# Antibody substitutions against a family 25 carbohydrate-binding protein

The target is a carbohydrate-binding family 25 protein from Syntrophomonadaceae.

Target sequence: MASEIRMQGGVVASPYPVNTGENLKIIYNGLLAQSGADRVFLHMGYGPSTHWASIHDQEMMRTDRGFETTLKVERPDRINFCFKDSANNWDNNNGMNWSV

Starting antibody Fv, with heavy (HC) and light (LC) chains each numbered sequentially: VH: QVQLTESGPGLVAPSQSLSITCTVSGFSLARAYIHWVRQPPGKGLEWLVVIDLLDKSFYNSALKSRLSISKDNSKSQVFLKMNSLQTDDTAMYYCARLGLFGYWGQGTTLTVSS VL: DIELTQSPATLSVTPGDSVSLSCRASQSISYYLHWYQQKSHESPRLLIKYATTLQSGIPSRFSGSGSGTDFTLSINSVETEDFGMYFCQQGSDYPYTFGGGTKLEIK

Backbone model:
Amino acid sequence: MASEIRMQGGVVASPYPVNTGENLKIIYNGLLAQSGADRVFLHMGYGPSTHWASIHDQEMMRTDRGFETTLKVERPDRINFCFKDSANNWDNNNGMNWSV
Amino acid sequence: QVQLTESGPGLVAPSQSLSITCTVSGFSLARAYIHWVRQPPGKGLEWLVVIDLLDKSFYNSALKSRLSISKDNSKSQVFLKMNSLQTDDTAMYYCARLGLFGYWGQGTTLTVSS
Amino acid sequence: DIELTQSPATLSVTPGDSVSLSCRASQSISYYLHWYQQKSHESPRLLIKYATTLQSGIPSRFSGSGSGTDFTLSINSVETEDFGMYFCQQGSDYPYTFGGGTKLEIK
């Protein structure tokens, strides 16, 4: 069983694939994590990449792999996400964002 | 090799303005936060200001009206300006990458005296 | 602004002693607290980041603990090279702030 996916821009998600009701771990070690941001948030929503539903921000914890957080998957939809820091700088994967 | 090096005028008269430059190497300034911190002789550290990736800045509340920060990514330089200097602005001035990275310059001394 | 209060102001010890330095925040800063060491005539040096994470190259006799408002830097078996100033710094909210420092000196 594949246990994780590594995506461009310093993102790892686990497990992959993930099912509704399971916990999804996101590890981020991209632009904001490498620039010296102290606080980083996951900005996420469900559904099509062009229309995110149930958008919320979730604070991430700094670890030796970057910034990490775990979320419970509450819908059988695509999960779209990007990252922001406490100075309102964003990393949206050059406009593409990330999805699982 | 990450390096930060401060340079400034050394001695300045009261009521004048300070301009200090931080020159960085070993990393891309365009992708980095740079902080300024000062330390009066024999005293503690005082955080002054940060400049972020998008040239936004956040200032020490007590000094906000007298401080400004800017940078030139192509020259790898960050500029700190402080107006209306007083004798209690005498301190060592550091530029730094705080927190996660923990890189500090060697500091440059500013003395404000007539 | 978030105020950080360090105690004690001065801690006099003999090499080989184990010590704890306190940093208390005026409001919760979660784990966004960093510890620095500063020896005479030197720039500060990062010891501990995010309350508990030891910076690369720092001896394992240093450790950090705490979250929220109460934080501790511990030095197990102080060595002669450890004497100097210790500062905590919060990275939770701008403006960032430092504690007033604790001087670790030889008894």

All structures and binding outcomes here are computed predictions, not experimental measurements.

## LC D to E at position 93

Problem: What follows from lengthening this acidic side chain in CDR-L3?

Solution: The variant is a poorer predicted binder, so the starting design remains the template. LC D93 forms a salt bridge with target R39, whereas E93 finds no lasting partner. Although HC R31 gains a backbone hydrogen bond to target S35, the extra methylene seems to misplace a useful charge.

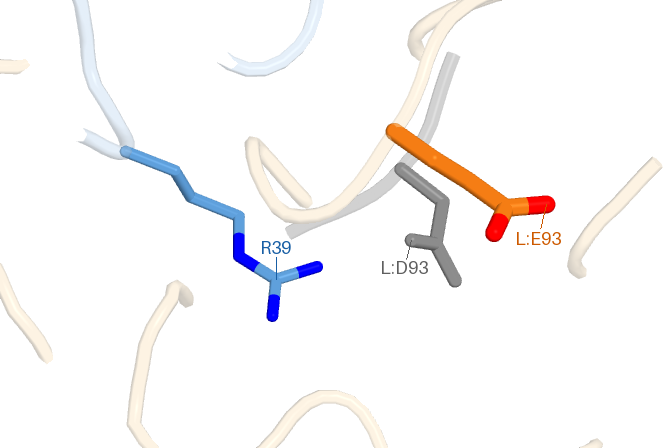
LC D to E at position 93 beside target R39, with the old side chain gray, the new orange and target residues blue. Only one of the repeated predictions is pictured each time, with dashes for its possible hydrogen bonds; the discussion ignores those that don't recur across predictions.

## LC H to K at position 34 and G to Y at position 91

Problem: How does a lysine in CDR-L1 fare alongside a tyrosine in CDR-L3?

Solution: The calculation strongly disfavors the pair, and both are dropped. LC H34 only grazes target D38, and LC G91 grazes target D38 and R39. The variant cannot be placed reliably on the target. Crowding around D38 is plausible, but neither substitution can be blamed alone.

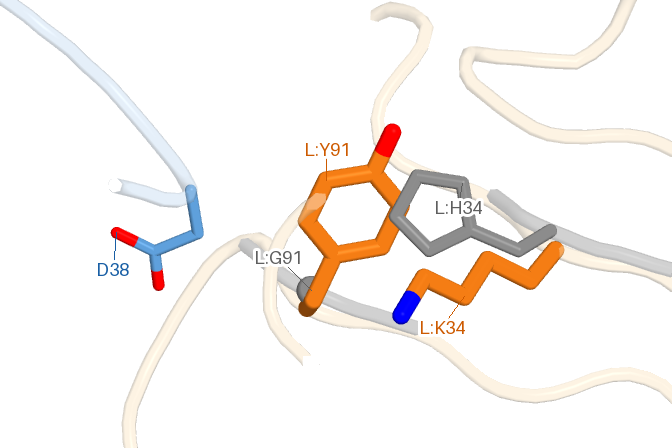
LC H to K at position 34 and G to Y at position 91, with target D38.

## LC Y to W at position 31

Problem: What does a larger aromatic ring do at this CDR-L1 site?

Solution: Predicted binding is essentially unchanged, and the template keeps tyrosine. Both rings rest against target M61, but only LC Y31 hydrogen-bonds to the backbone of target R62, suggesting that this bond is dispensable.

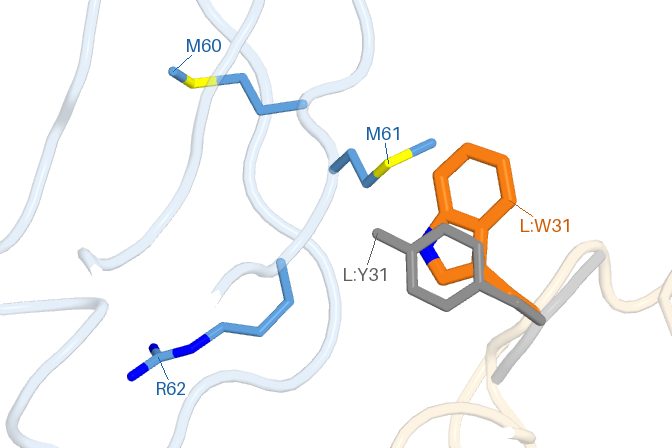
LC Y to W at position 31, with target M60, M61 and R62.

## HC Y to N at position 33 and LC S to Y at position 92

Problem: What happens when CDR-H1 gives up a tyrosine and CDR-L3 acquires one?

Solution: The pair is predicted to improve binding and becomes the template. HC N33 retains the backbone hydrogen bond and packing with target S35, while shedding tyrosine's contacts with target A37, D85 and N89. LC Y92 keeps serine's backbone bond to target R39 and adds packing there, as suits a ring beside arginine's flat guanidinium group. Elsewhere, HC L53 reaches target N89, and HC R97 bonds to the backbone of target Q34. Either substitution, or both, could supply the gain.

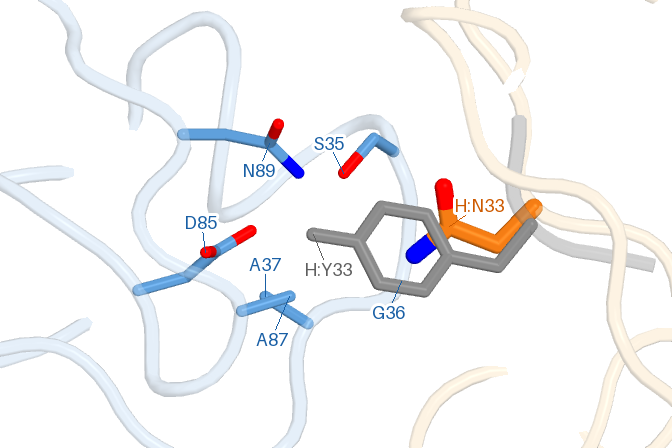
HC Y to N at position 33, with target residues including S35, A37, D85 and N89.

## LC Y to D at position 31

Problem: How does a short acid compare with this CDR-L1 ring?

Solution: The variant is expected to be a much weaker binder and is set aside. In the template, LC Y31 lies against target M61 and hydrogen-bonds to the target backbone at M60 and R62. With aspartate, no dependable binding arrangement emerges. Since tryptophan manages without those bonds, the likelier problem is a negative charge beside hydrophobic M61.

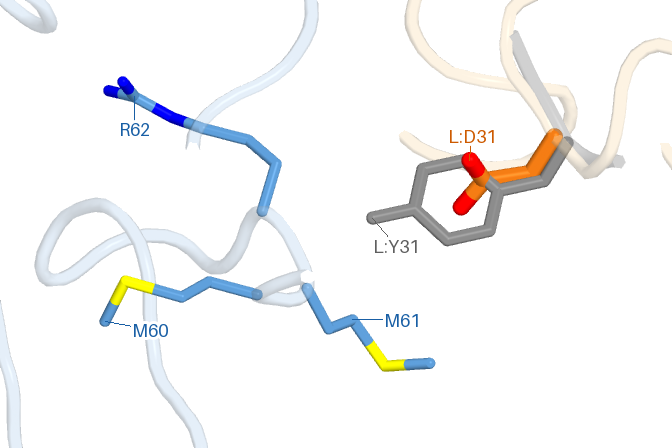
LC Y to D at position 31, overlaid on the template's pose, with target M60, M61 and R62.

## HC D to F at position 52

Problem: What comes of exchanging an acid for an aromatic ring in CDR-H2?

Solution: This is a far better predicted binder and the new template. HC D52 hydrogen-bonds to target N89, whereas F52 packs against target A87 and N89. LC Y94 also settles against A87, while HC L53 and L54 lose touch with N89, and HC F58 with A87. This patch apparently prefers a nonpolar cover to a carboxylate, which is costly to strip of water.

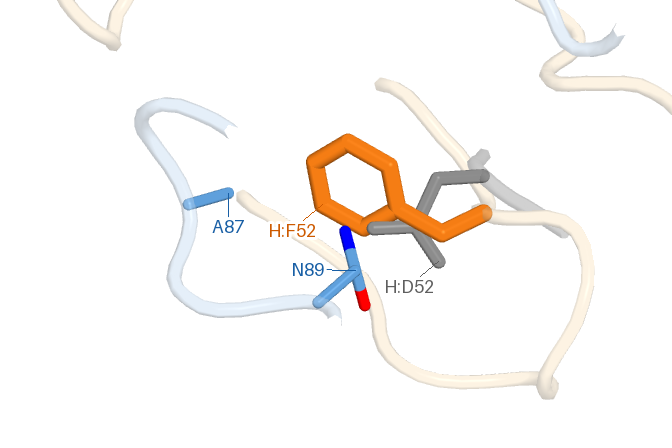
HC D to F at position 52, with target A87 and N89.

## LC Y to N at position 32 and Y to H at position 96

Problem: How do smaller polar residues compare with these tyrosines in CDR-L1 and CDR-L3?

Solution: Together they are computed to be unfavorable, and the template stands. LC Y32 lies across target D38, R39 and E59 and hydrogen-bonds to E59, while N32 offers only a bond to the D38 backbone. LC H96 preserves tyrosine's bond to D38, but LC H34 loses its own, and packing around target A87 shifts toward HC. Losing the broad Y32 ring may matter most, though it is not tested alone.

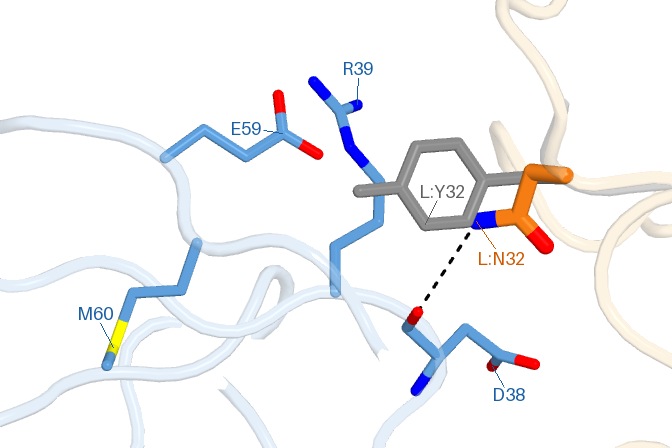
LC Y to N at position 32, with target D38, R39, E59 and M60.

## HC K to R at position 56

Problem: Does the choice of basic residue matter at this CDR-H2 site?

Solution: The calculation shows no clear preference, so lysine stays. HC K56 hydrogen-bonds to the target backbone at A87 and N88. Arginine keeps the A87 bond and exchanges N88 for target N89, apparently an even trade.

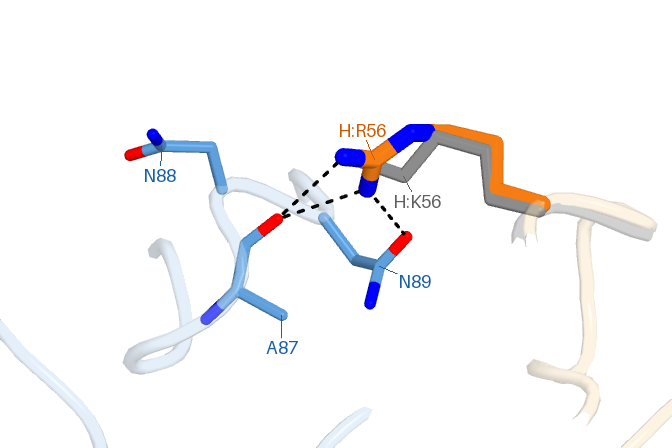
HC K to R at position 56, with target A87, N88 and N89.

## LC Y to R at position 92 and Y to T at position 94

Problem: What is the effect of replacing both these CDR-L3 rings?

Solution: The substitutions are predicted to impair binding, and neither is kept. LC R92 retains the backbone bond and packing with target R39 but brings like charges together. LC T94 lacks tyrosine's contact with target A87. Among other shifts, LC Y96 loses its bond to target D38. Repulsion and lost packing may both contribute.

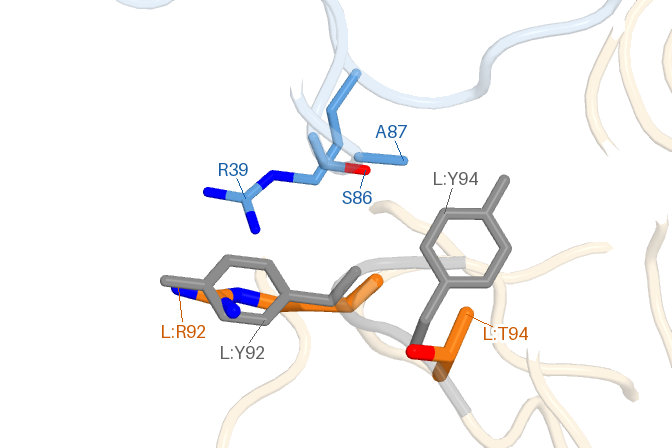
LC Y to R at position 92 and Y to T at position 94, with target R39, S86 and A87.

## LC G to H at position 91 and Y to I at position 94

Problem: How does CDR-L3 respond to an imidazole and a branched aliphatic side chain?

Solution: The result is a far poorer predicted binder, which is discarded. In the template, LC G91 skims target D38 and R39, and LC Y94 rests on target A87. The variant's placement is too uncertain to read contacts. Bulk at position 91 again accompanies a large loss, hinting at limited room, but each case includes another substitution.

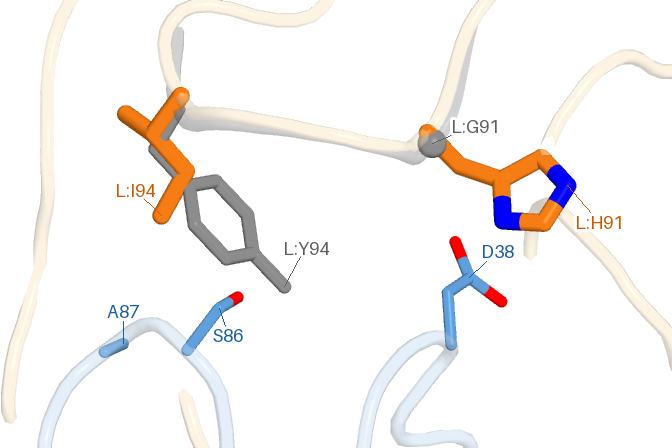
LC G to H at position 91 and Y to I at position 94, with target D38, S86 and A87.

## HC F to L at position 101

Problem: What does a smaller hydrophobic residue do here in CDR-H3?

Solution: It is computed to be roughly neutral, and phenylalanine remains. HC F101 covers target Q34 and G36, while leucine reaches only G36. HC R97 gains a bond to the backbone of target S35, which may compensate.

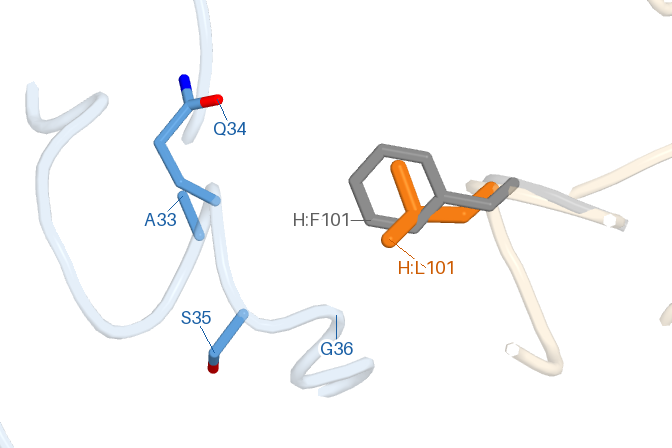
HC F to L at position 101, with target A33, Q34, S35 and G36.

## HC R to S at position 31 and LC Y to S at position 32

Problem: What results from placing serines in CDR-H1 and CDR-L1?

Solution: A much weaker binder is expected, so the template is unchanged. HC R31 leans on target L31, and LC Y32 spans target D38, R39 and E59. The variant yields no trustworthy complex. Serine is probably too short for either role, although the effects cannot be separated.

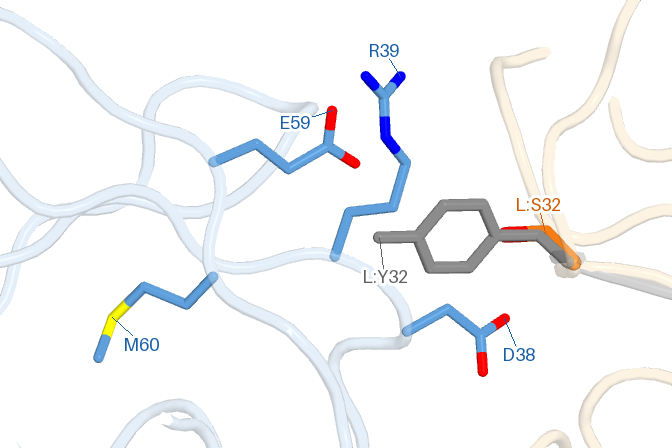
LC Y to S at position 32, overlaid on the template's pose, with target D38, R39, E59 and M60.

## HC G to R at position 99

Problem: How does a long, positive side chain fare in place of this CDR-H3 glycine?

Solution: It is disfavored by the calculation, and glycine stays. HC G99 scarcely meets target D38. Arginine packs against it, forms a salt bridge and bonds to the target backbone at G36 and A37. However, HC F101 loses contact with target Q34 and G36. That displacement may outweigh the gains, but the contacts do not fully explain the result.

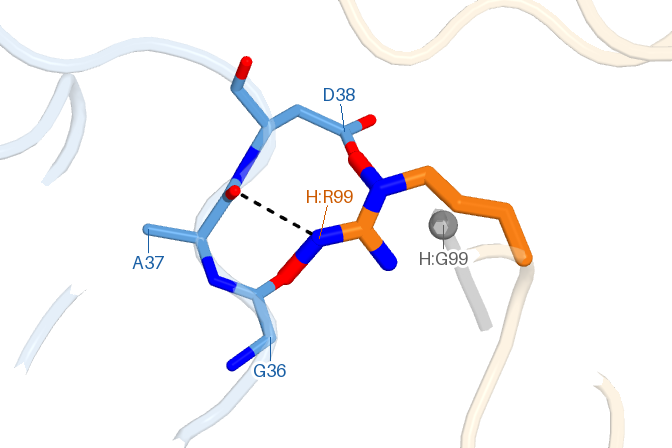
HC G to R at position 99, with target G36, A37 and D38.

## HC L to Q at position 100 and LC Y to M at position 31

Problem: What do an amide in CDR-H3 and a thioether in CDR-L1 do together?

Solution: Predicted binding stays about level, and neither is adopted. HC L100 packs against target R62, whereas glutamine hydrogen-bonds to R62 and the backbone of target A33. LC M31 loses tyrosine's bond to the R62 backbone and makes no stable contact. The effects may cancel, or both may be small.

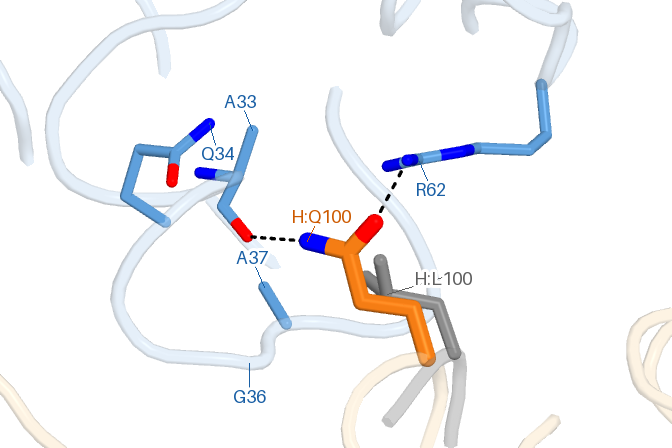
HC L to Q at position 100, with target residues including A33 and R62.

## HC R to K at positions 31 and 97

Problem: How do lysines compare with these arginines in CDR-H1 and CDR-H3?

Solution: The pair is computed to be unfavorable and is not kept. HC K31 still packs against target L31, but HC K97 only brushes target Q34, whose backbone accepts a hydrogen bond from R97. This points tentatively to arginine's longer reach at position 97.

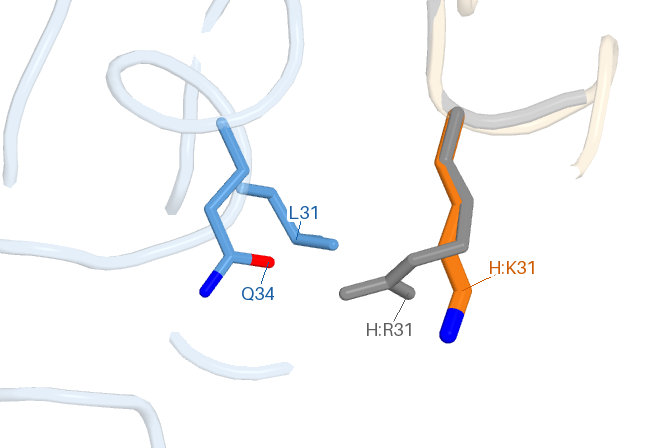
HC R to K at position 31, with target L31 and Q34.

## The final design

The best design carries HC Y to N at position 33, HC D to F at position 52 and LC S to Y at position 92. It is a far better predicted binder than the start, with a confidently modelled interface.

Final sequence: VH: QVQLTESGPGLVAPSQSLSITCTVSGFSLARANIHWVRQPPGKGLEWLVVIFLLDKSFYNSALKSRLSISKDNSKSQVFLKMNSLQTDDTAMYYCARLGLFGYWGQGTTLTVSS VL: DIELTQSPATLSVTPGDSVSLSCRASQSISYYLHWYQQKSHESPRLLIKYATTLQSGIPSRFSGSGSGTDFTLSINSVETEDFGMYFCQQGYDYPYTFGGGTKLEIK

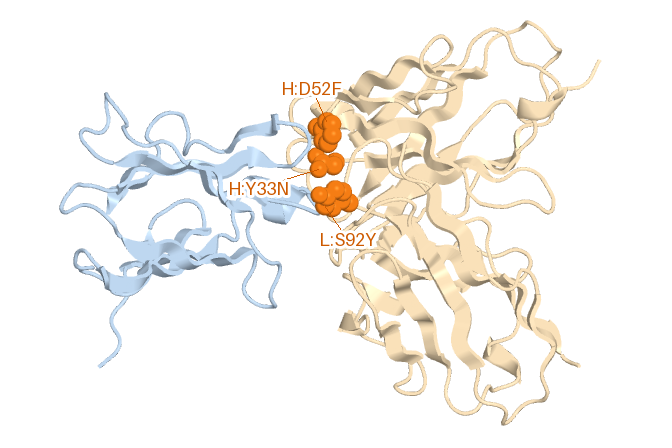
The final complex, with the target pale blue, the binder pale orange and side chains that differ from the start as orange spheres.

## What this target wants from a binder

The predictions most clearly favor a nonpolar ring at HC 52, covering target A87 and N89 with LC Y94 alongside. Around target D38, R39 and E59, they favor designs with tyrosines at LC 32 and 92, a short acid at LC 93, and hydrogen bonds from LC H34 and Y96. The target helix spanning L31 to S35 is held by packing from HC R31 and L53 and hydrogen bonds from HC N33 and R97. There is latitude for either lysine or arginine at HC 56, phenylalanine or leucine at HC 101, and a large uncharged residue at LC 31.

The calculations disfavor aspartate at LC 31, glutamate at LC 93 and arginine at HC 99. Paired substitutions also suggest, less certainly, avoiding bulk at LC 91, small residues at LC 32 and positive charge beside target R39.